The site on this DUF4250 domain-containing protein from Bacteroidales poses a problem of mixed chemistry. A helix ends in histidine, aspartate and alanine, then turns through a glycine into a strand, with proline, isoleucine and an acidic tail nearby. A binder, here a nanobody, meets charge, exposed backbone and nonpolar surface within a small area. All structures and binding outcomes described here are computed, and none is measured.

Target sequence: MDYLPKNPAILVSSVNMLLRDEEFDTLESLCYHFNEDVEKLKAYLHDAGYVYSEEQHQFRPIGFDD

Starting nanobody: EVQLVESGGGLVQAGGSLRLFCAASGFTVSSYFMSWLRQAPGKRREWVALISKLGTTEYADSVKDRFTISRDNAKNTVSLQMNSLKPEDTAIYFCARLKPGAESVRDSSFDYWGQGTQVTVSS

Predicted structure:
Amino acid sequence: MDYLPKNPAILVSSVNMLLRDEEFDTLESLCYHFNEDVEKLKAYLHDAGYVYSEEQHQFRPIGFDD
Amino acid sequence: EVQLVESGGGLVQAGGSLRLFCAASGFTVSSYFMSWLRQAPGKRREWVALISKLGTTEYADSVKDRFTISRDNAKNTVSLQMNSLKPEDTAIYFCARLKPGAESVRDSSFDYWGQGTQVTVSS
Repeated sequence: MDYLPKNPAILVSSVNMLLRDEEFDTLESLCYHFNEDVEKLKAYLHDAGYVYSEEQHQFRPIGFDD
Repeated sequence: EVQLVESGGGLVQAGGSLRLFCAASGFTVSSYFMSWLRQAPGKRREWVALISKLGTTEYADSVKDRFTISRDNAKNTVSLQMNSLKPEDTAIYFCARLKPGAESVRDSSFDYWGQGTQVTVSS
């Protein structure tokens, strides 16, 4: 994968897949590889209703743990 | 002044449908995450559904596939369509606005609440 998708739902699934498959140890290393800002990525996905779980190394829909 | 006013509650038979409305004033609903919560007699208030600023939706497992949250930006309203109602859906339903940047749907994550509207589902 050369670029991260722009569509929020596809972006979440792609990032979660890369983290789940252990292509990258951390969200930070994934963002570094794709020349992305971690905080900008988190803010972009938050507006679409996704929050990052440090414990599970995955973006999840808001309300997942509630 | 920010206000949220729920309407559309009432008595309905099990298996029936009901649509709730939340009229917002003092802010634009599409600029915030909006949510429905409910409180059954003797129980803690629970989150039901959420619509994001971009229009994506999430639901509690107990209502998934039966309830639909939607937003009408022209009328500045949020709605909850409730189908296949069960007696356990009996509760006061609240409309609430999520605090900017909130990452959960606990009661403390909401800054404004409506007064609630009663839904009663008879068997």

Residues are numbered sequentially along each chain, without an antibody numbering scheme. In the starting model, Phe33 of the binder's CDR1 lies against target His46, Asp47, Gly49 and Ile62. CDR2 covers the end of the target helix, where its Lys53 forms a salt bridge with target Asp47, and extends to target Pro61 and Ile62. CDR3 reaches target His46, Val51, Gly63 and Asp66.

With tryptophan in place of Phe33 in CDR1, predicted binding to the target is worse. The phenyl ring sits between the helix end and target Ile62, over Gly49, whereas the variant has no reliably modelled position on the target. Tryptophan keeps the aromatic character, so the likely difficulty is the size or shape of its fused rings. Phe33 stays.

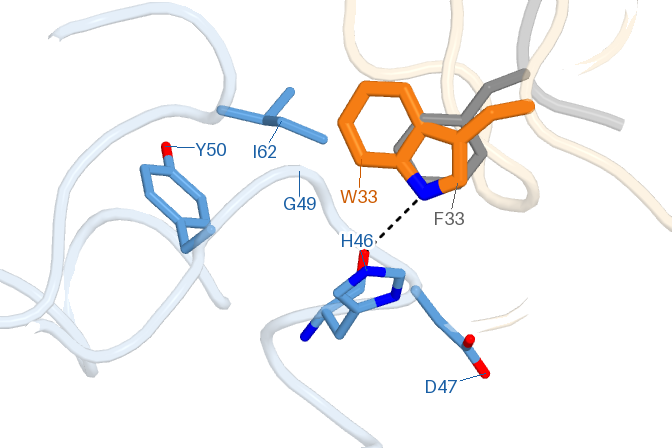
Tryptophan (orange) in place of binder Phe33 (gray), with target His46, Asp47, Gly49, Tyr50 and Ile62 in blue. Only one of the repeated predictions is pictured each time, with dashes for its possible hydrogen bonds; a bond that most other predictions lack is treated as absent in the text.

Binding with tyrosine in place of Glu103, in CDR3, is predicted to be reduced. Glutamate rests against target Val51, presumably through the methylene groups below its charge. An aromatic ring might seem a natural partner for valine, but the model settles on no dependable complex, so there are no new contacts to interpret. The edit is dropped.

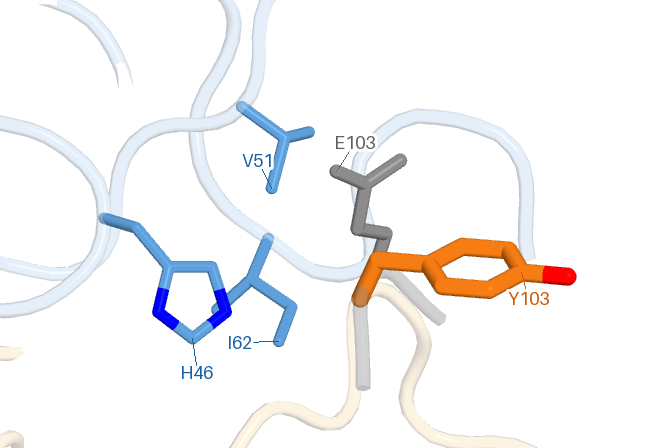
Tyrosine in place of binder Glu103, with target His46, Val51 and Ile62.

Computed against the best design so far, lysine in place of Phe33 is strongly negative for binding. The ring's contacts with target His46, Asp47, Gly49 and Ile62 give way to an uncertain docking. Lysine could in principle pair with Asp47, but a flexible, charged chain is probably a poor substitute for a flat nonpolar face. Phenylalanine is retained.

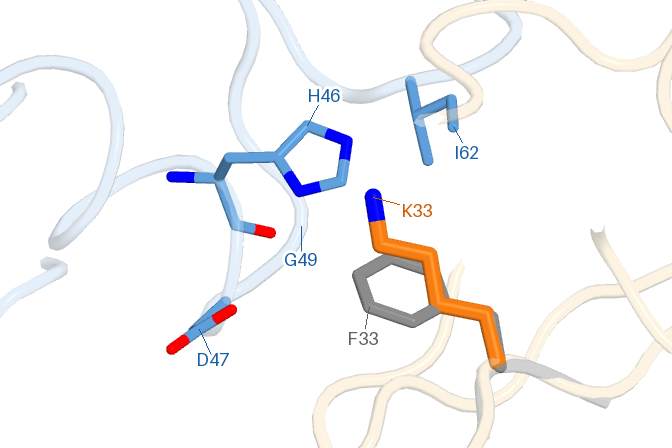
Lysine in place of binder Phe33, laid onto the earlier design's pose, with target His46, Asp47, Gly49 and Ile62.

The binder bearing isoleucine in place of Leu54, in CDR2, is predicted to perform like the best design so far. Leucine touches target Asp47 and Ala48. Isoleucine, which branches closer to the backbone, keeps only Ala48, and binder Phe33 also loses touch with target Ile62. These losses appear to cost little, but the edit brings no advantage and is not carried forward.

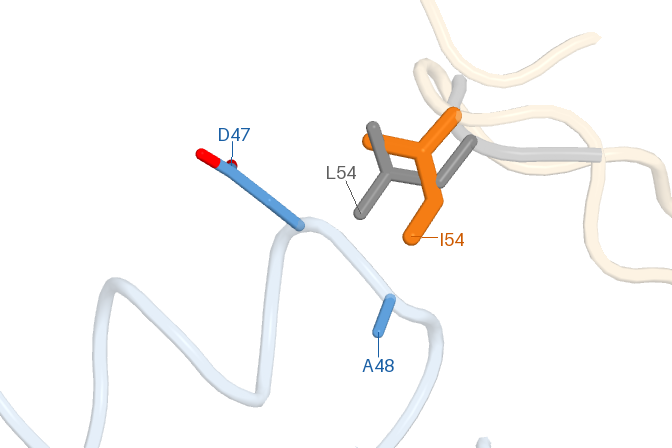
Isoleucine in place of binder Leu54, with target Asp47 and Ala48.

Lysine in place of Glu103 is expected to make little difference to binding. It lies against target Val51 as glutamate does, while binder Lys53 loses its packing against target Asp47. Since the charge can be reversed with so little effect, the Val51 contact probably depends on the aliphatic stem that both side chains share. Glu103 remains.

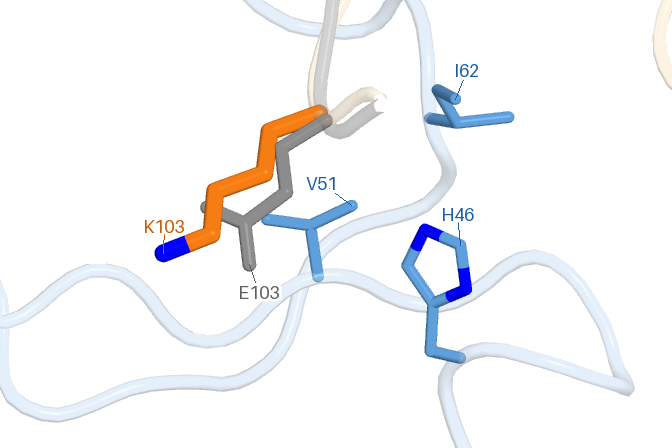
Lysine in place of binder Glu103, with target His46, Val51 and Ile62.

With arginine in place of Leu54, modelled binding is worse. Leucine's fit against target Asp47 and Ala48 is replaced by a complex too uncertain to read, despite the nearby acid that arginine might pair with. Given that isoleucine is tolerated, this position seems to prefer a compact nonpolar side chain to a long charged one. Leucine is kept.

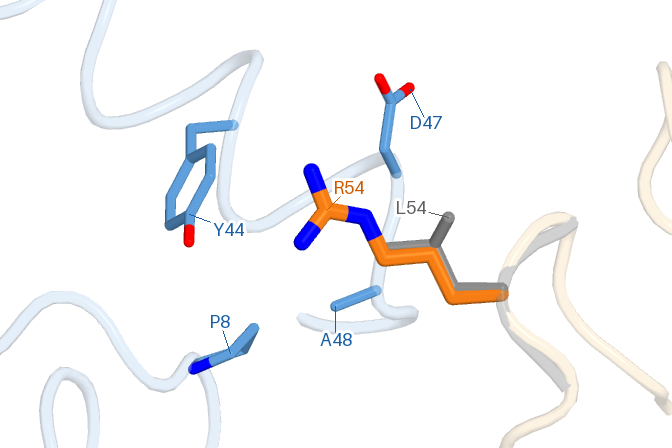
Arginine in place of binder Leu54, with target Pro8, Tyr44, Asp47 and Ala48.

Predicted binding falls with lysine in place of Ser52, in CDR2. The small serine sits directly against target Ala48, and the lysine variant cannot be placed on the target with confidence. A plausible reading is that CDR2 approaches the helix too closely here to house a long side chain. The starting sequence remains the best design so far.

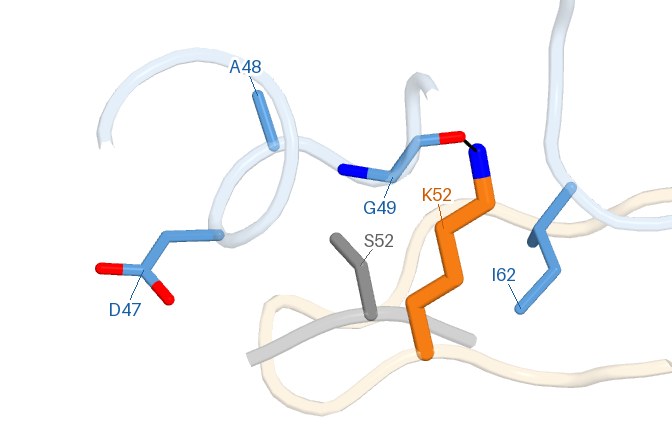
Lysine in place of binder Ser52, with target Asp47, Ala48, Gly49 and Ile62.

Set against the best design so far, tryptophan in place of Glu103 is computed to be negative for binding. Where glutamate meets target Val51, tryptophan yields no trustworthy arrangement of the two proteins. Tyrosine behaves likewise and lysine does not, which suggests that rigid aromatic bulk matters more than the loss of the negative charge. The edit is set aside.

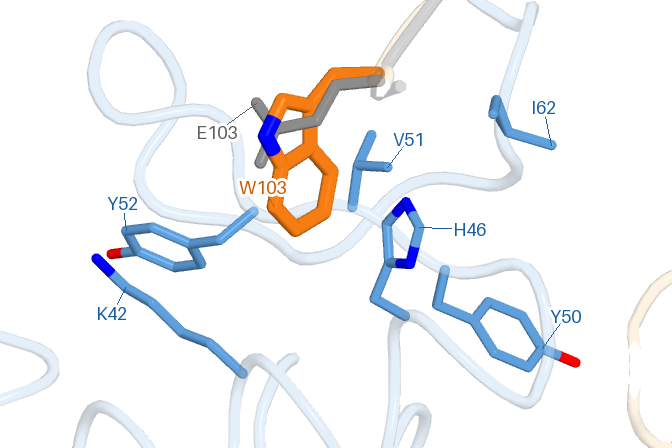
Tryptophan in place of binder Glu103, with target Lys42, His46, Tyr50, Val51, Tyr52 and Ile62.

The binder bearing phenylalanine in place of Glu58, in CDR2, far outperforms the best design so far in the prediction. Glutamate reaches only target Pro61, while the ring keeps that contact and spreads across Ala48, Gly49 and Tyr50. Proline and tyrosine are good partners for an aromatic ring, and covering them with phenylalanine probably avoids the cost of stripping water from a carboxylate. Binder Leu50 loses its packing against target Ile62, as does binder Val105 against target Asp66, but the gain apparently outweighs both. Phe58 is carried forward.

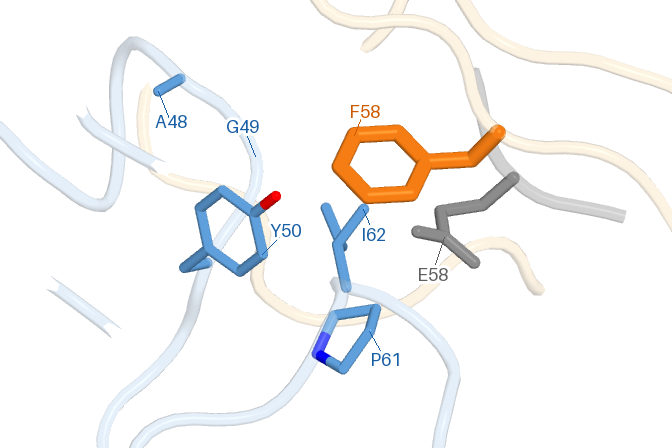
Phenylalanine in place of binder Glu58, with target Ala48, Gly49, Tyr50, Pro61 and Ile62.

Isoleucine in place of Thr56, also in CDR2, is predicted to improve binding. Threonine's hydrogen bond to the backbone of target Ala48 is exchanged for nonpolar contact with the same residue, and binder Leu50 regains target Ile62. Both side chains are beta-branched, but a hydroxyl can bond to water about as well as to the target, so extra hydrocarbon near Phe58 may be worth more. Ile56 joins Phe58 in the best design so far.

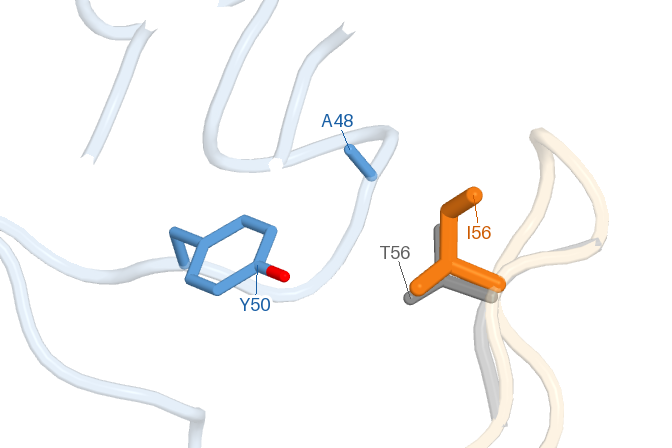
Isoleucine in place of binder Thr56, with target Ala48 and Tyr50.

With tryptophan in place of Phe33, now alongside Ile56 and Phe58, predicted binding is far worse. Tryptophan keeps target Gly49 and Ile62, adds Ala48 and forms a hydrogen bond to the backbone of His46. However, it gives up phenylalanine's packing against His46 and Asp47, and binder Leu50 loses target Ile62. The larger ring seems to sit differently, at a cost that the new hydrogen bond does not repay. Phe33 stays.

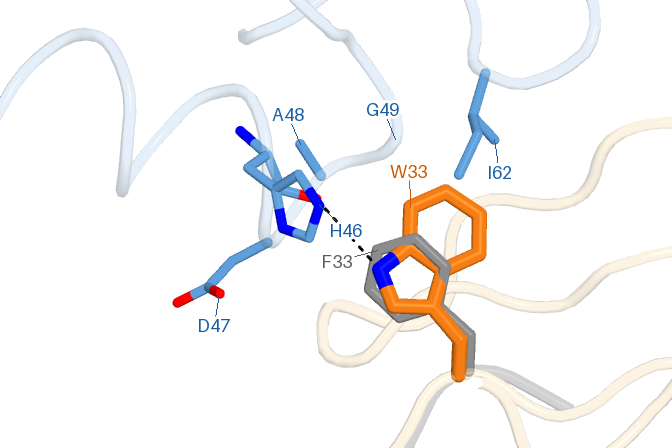
Tryptophan in place of binder Phe33, with target His46, Asp47, Ala48, Gly49 and Ile62.

Binding with tyrosine in place of Phe110, in CDR3, is predicted to improve. Neither residue makes lasting contact with the target, although binder Arg106 now rests against target Asp66. The added hydroxyl may influence how CDR3 is held, but the contacts do not establish a cause. Tyr110 is carried forward with Ile56 and Phe58.

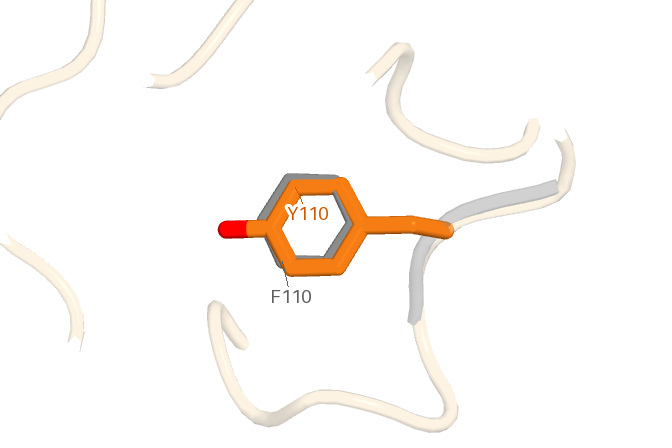
Tyrosine in place of binder Phe110, with no target residue near enough to be drawn.

Computed against this updated design, tryptophan in place of Glu103 is negative for binding. Here it does lie against target Val51, as glutamate does, and binder Arg106 gains a salt bridge with target Asp66. These contacts do not explain the decline, though it agrees with the earlier aromatic edits at this position. Glutamate is retained.

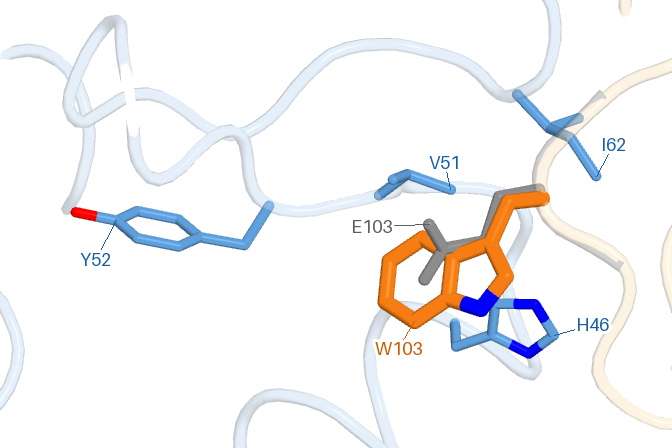
Tryptophan in place of binder Glu103, with target His46, Val51, Tyr52 and Ile62.

The binder bearing isoleucine in place of Glu103 is modelled as performing about as well as the best design so far. It preserves the contact with target Val51 and adds a hydrogen bond between its own backbone and that of target Gly63. Acidic, basic and aliphatic side chains thus all appear acceptable here, with no evident reward for greater hydrophobicity. The edit is not adopted.

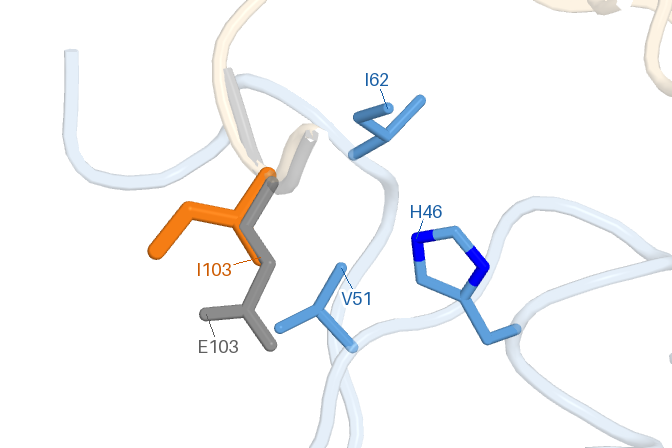
Isoleucine in place of binder Glu103, with target His46, Val51 and Ile62.

Arginine in place of Ser52 is expected to impair binding severely. In the best design so far, serine touches target Ala48 and forms hydrogen bonds to the backbone of both Asp47 and Ala48. With arginine, no convincing bound arrangement emerges. As with lysine, the likely cause is a long charged chain crowding a spot where a small hydroxyl can satisfy the exposed backbone at the helix end. Ser52 is kept.

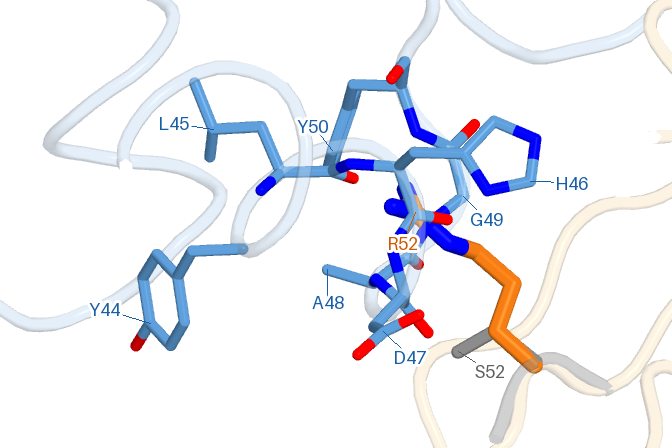
Arginine in place of binder Ser52, laid onto the earlier design's pose, with target residues Tyr44 through Tyr50.

With tyrosine in place of Phe58, computed binding is far worse. Tyrosine still covers target Gly49 and Pro61, but it trades packing against Ala48 and Tyr50 for a hydrogen bond to the Ala48 backbone. Binder Arg106 gains a salt bridge with target Asp66 without rescuing the variant. Accommodating the hydroxyl probably shifts the ring off part of the surface that phenylalanine covers, and Phe58 stays.

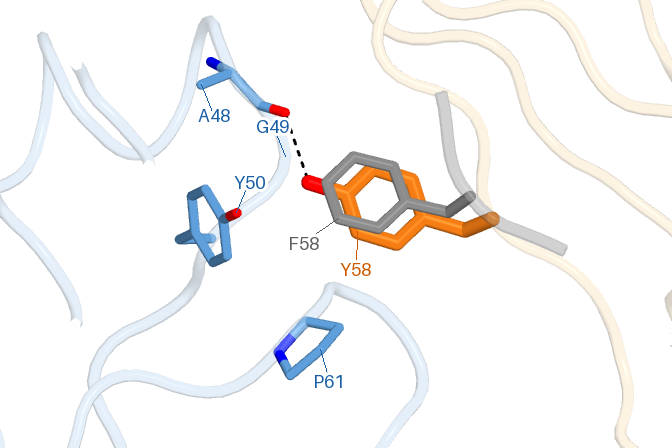
Tyrosine in place of binder Phe58, with target Ala48, Gly49, Tyr50 and Pro61.

The best design overall carries isoleucine in place of Thr56, phenylalanine in place of Glu58 and tyrosine in place of Phe110. Its predicted binding is far better than that of the start, and its interface is modelled with confidence.

Final nanobody: EVQLVESGGGLVQAGGSLRLFCAASGFTVSSYFMSWLRQAPGKRREWVALISKLGITFYADSVKDRFTISRDNAKNTVSLQMNSLKPEDTAIYFCARLKPGAESVRDSSYDYWGQGTQVTVSS

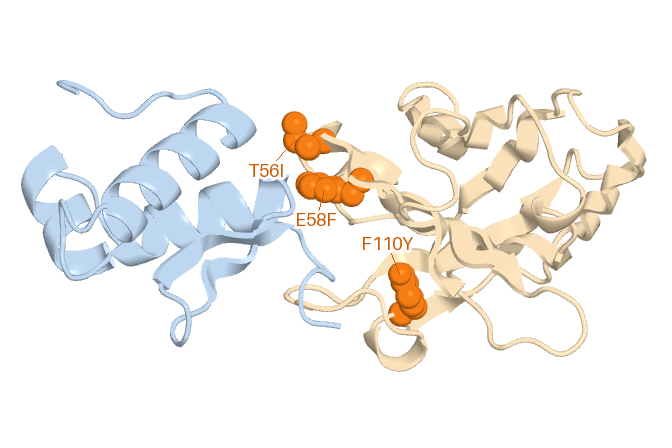
The whole final complex, with the target in pale blue, the binder in pale orange and the side chains that differ from the start as orange spheres.

The predictions favor a binder that fits closely around the target's helix end and the turn at Gly49, with phenylalanine at binder positions 33 and 58. Phe33 spans target His46, Asp47, Gly49 and Ile62, while Phe58, the source of the largest predicted gain, covers target Ala48, Gly49, Tyr50 and Pro61. Around target Ala48 they favor a small hydrogen-bonding serine at binder position 52, leucine or isoleucine at 54, and isoleucine at 56. Binder Lys53 supplies a salt bridge to target Asp47, and CDR3 meets the acidic tail through Val105 and Arg106, though no variant tests those residues directly. Binder position 103 accepts glutamate, lysine or isoleucine against target Val51, and tyrosine is preferred to phenylalanine at 110, apparently for an indirect reason.

The predictions argue against tryptophan or lysine at binder position 33, long basic side chains at 52, arginine at 54, tyrosine at 58 and large aromatics at 103. Although the site carries acidic residues, none of the added positive charges improves predicted binding, and a new hydrogen bond or salt bridge does not make up for disturbed packing at either phenylalanine.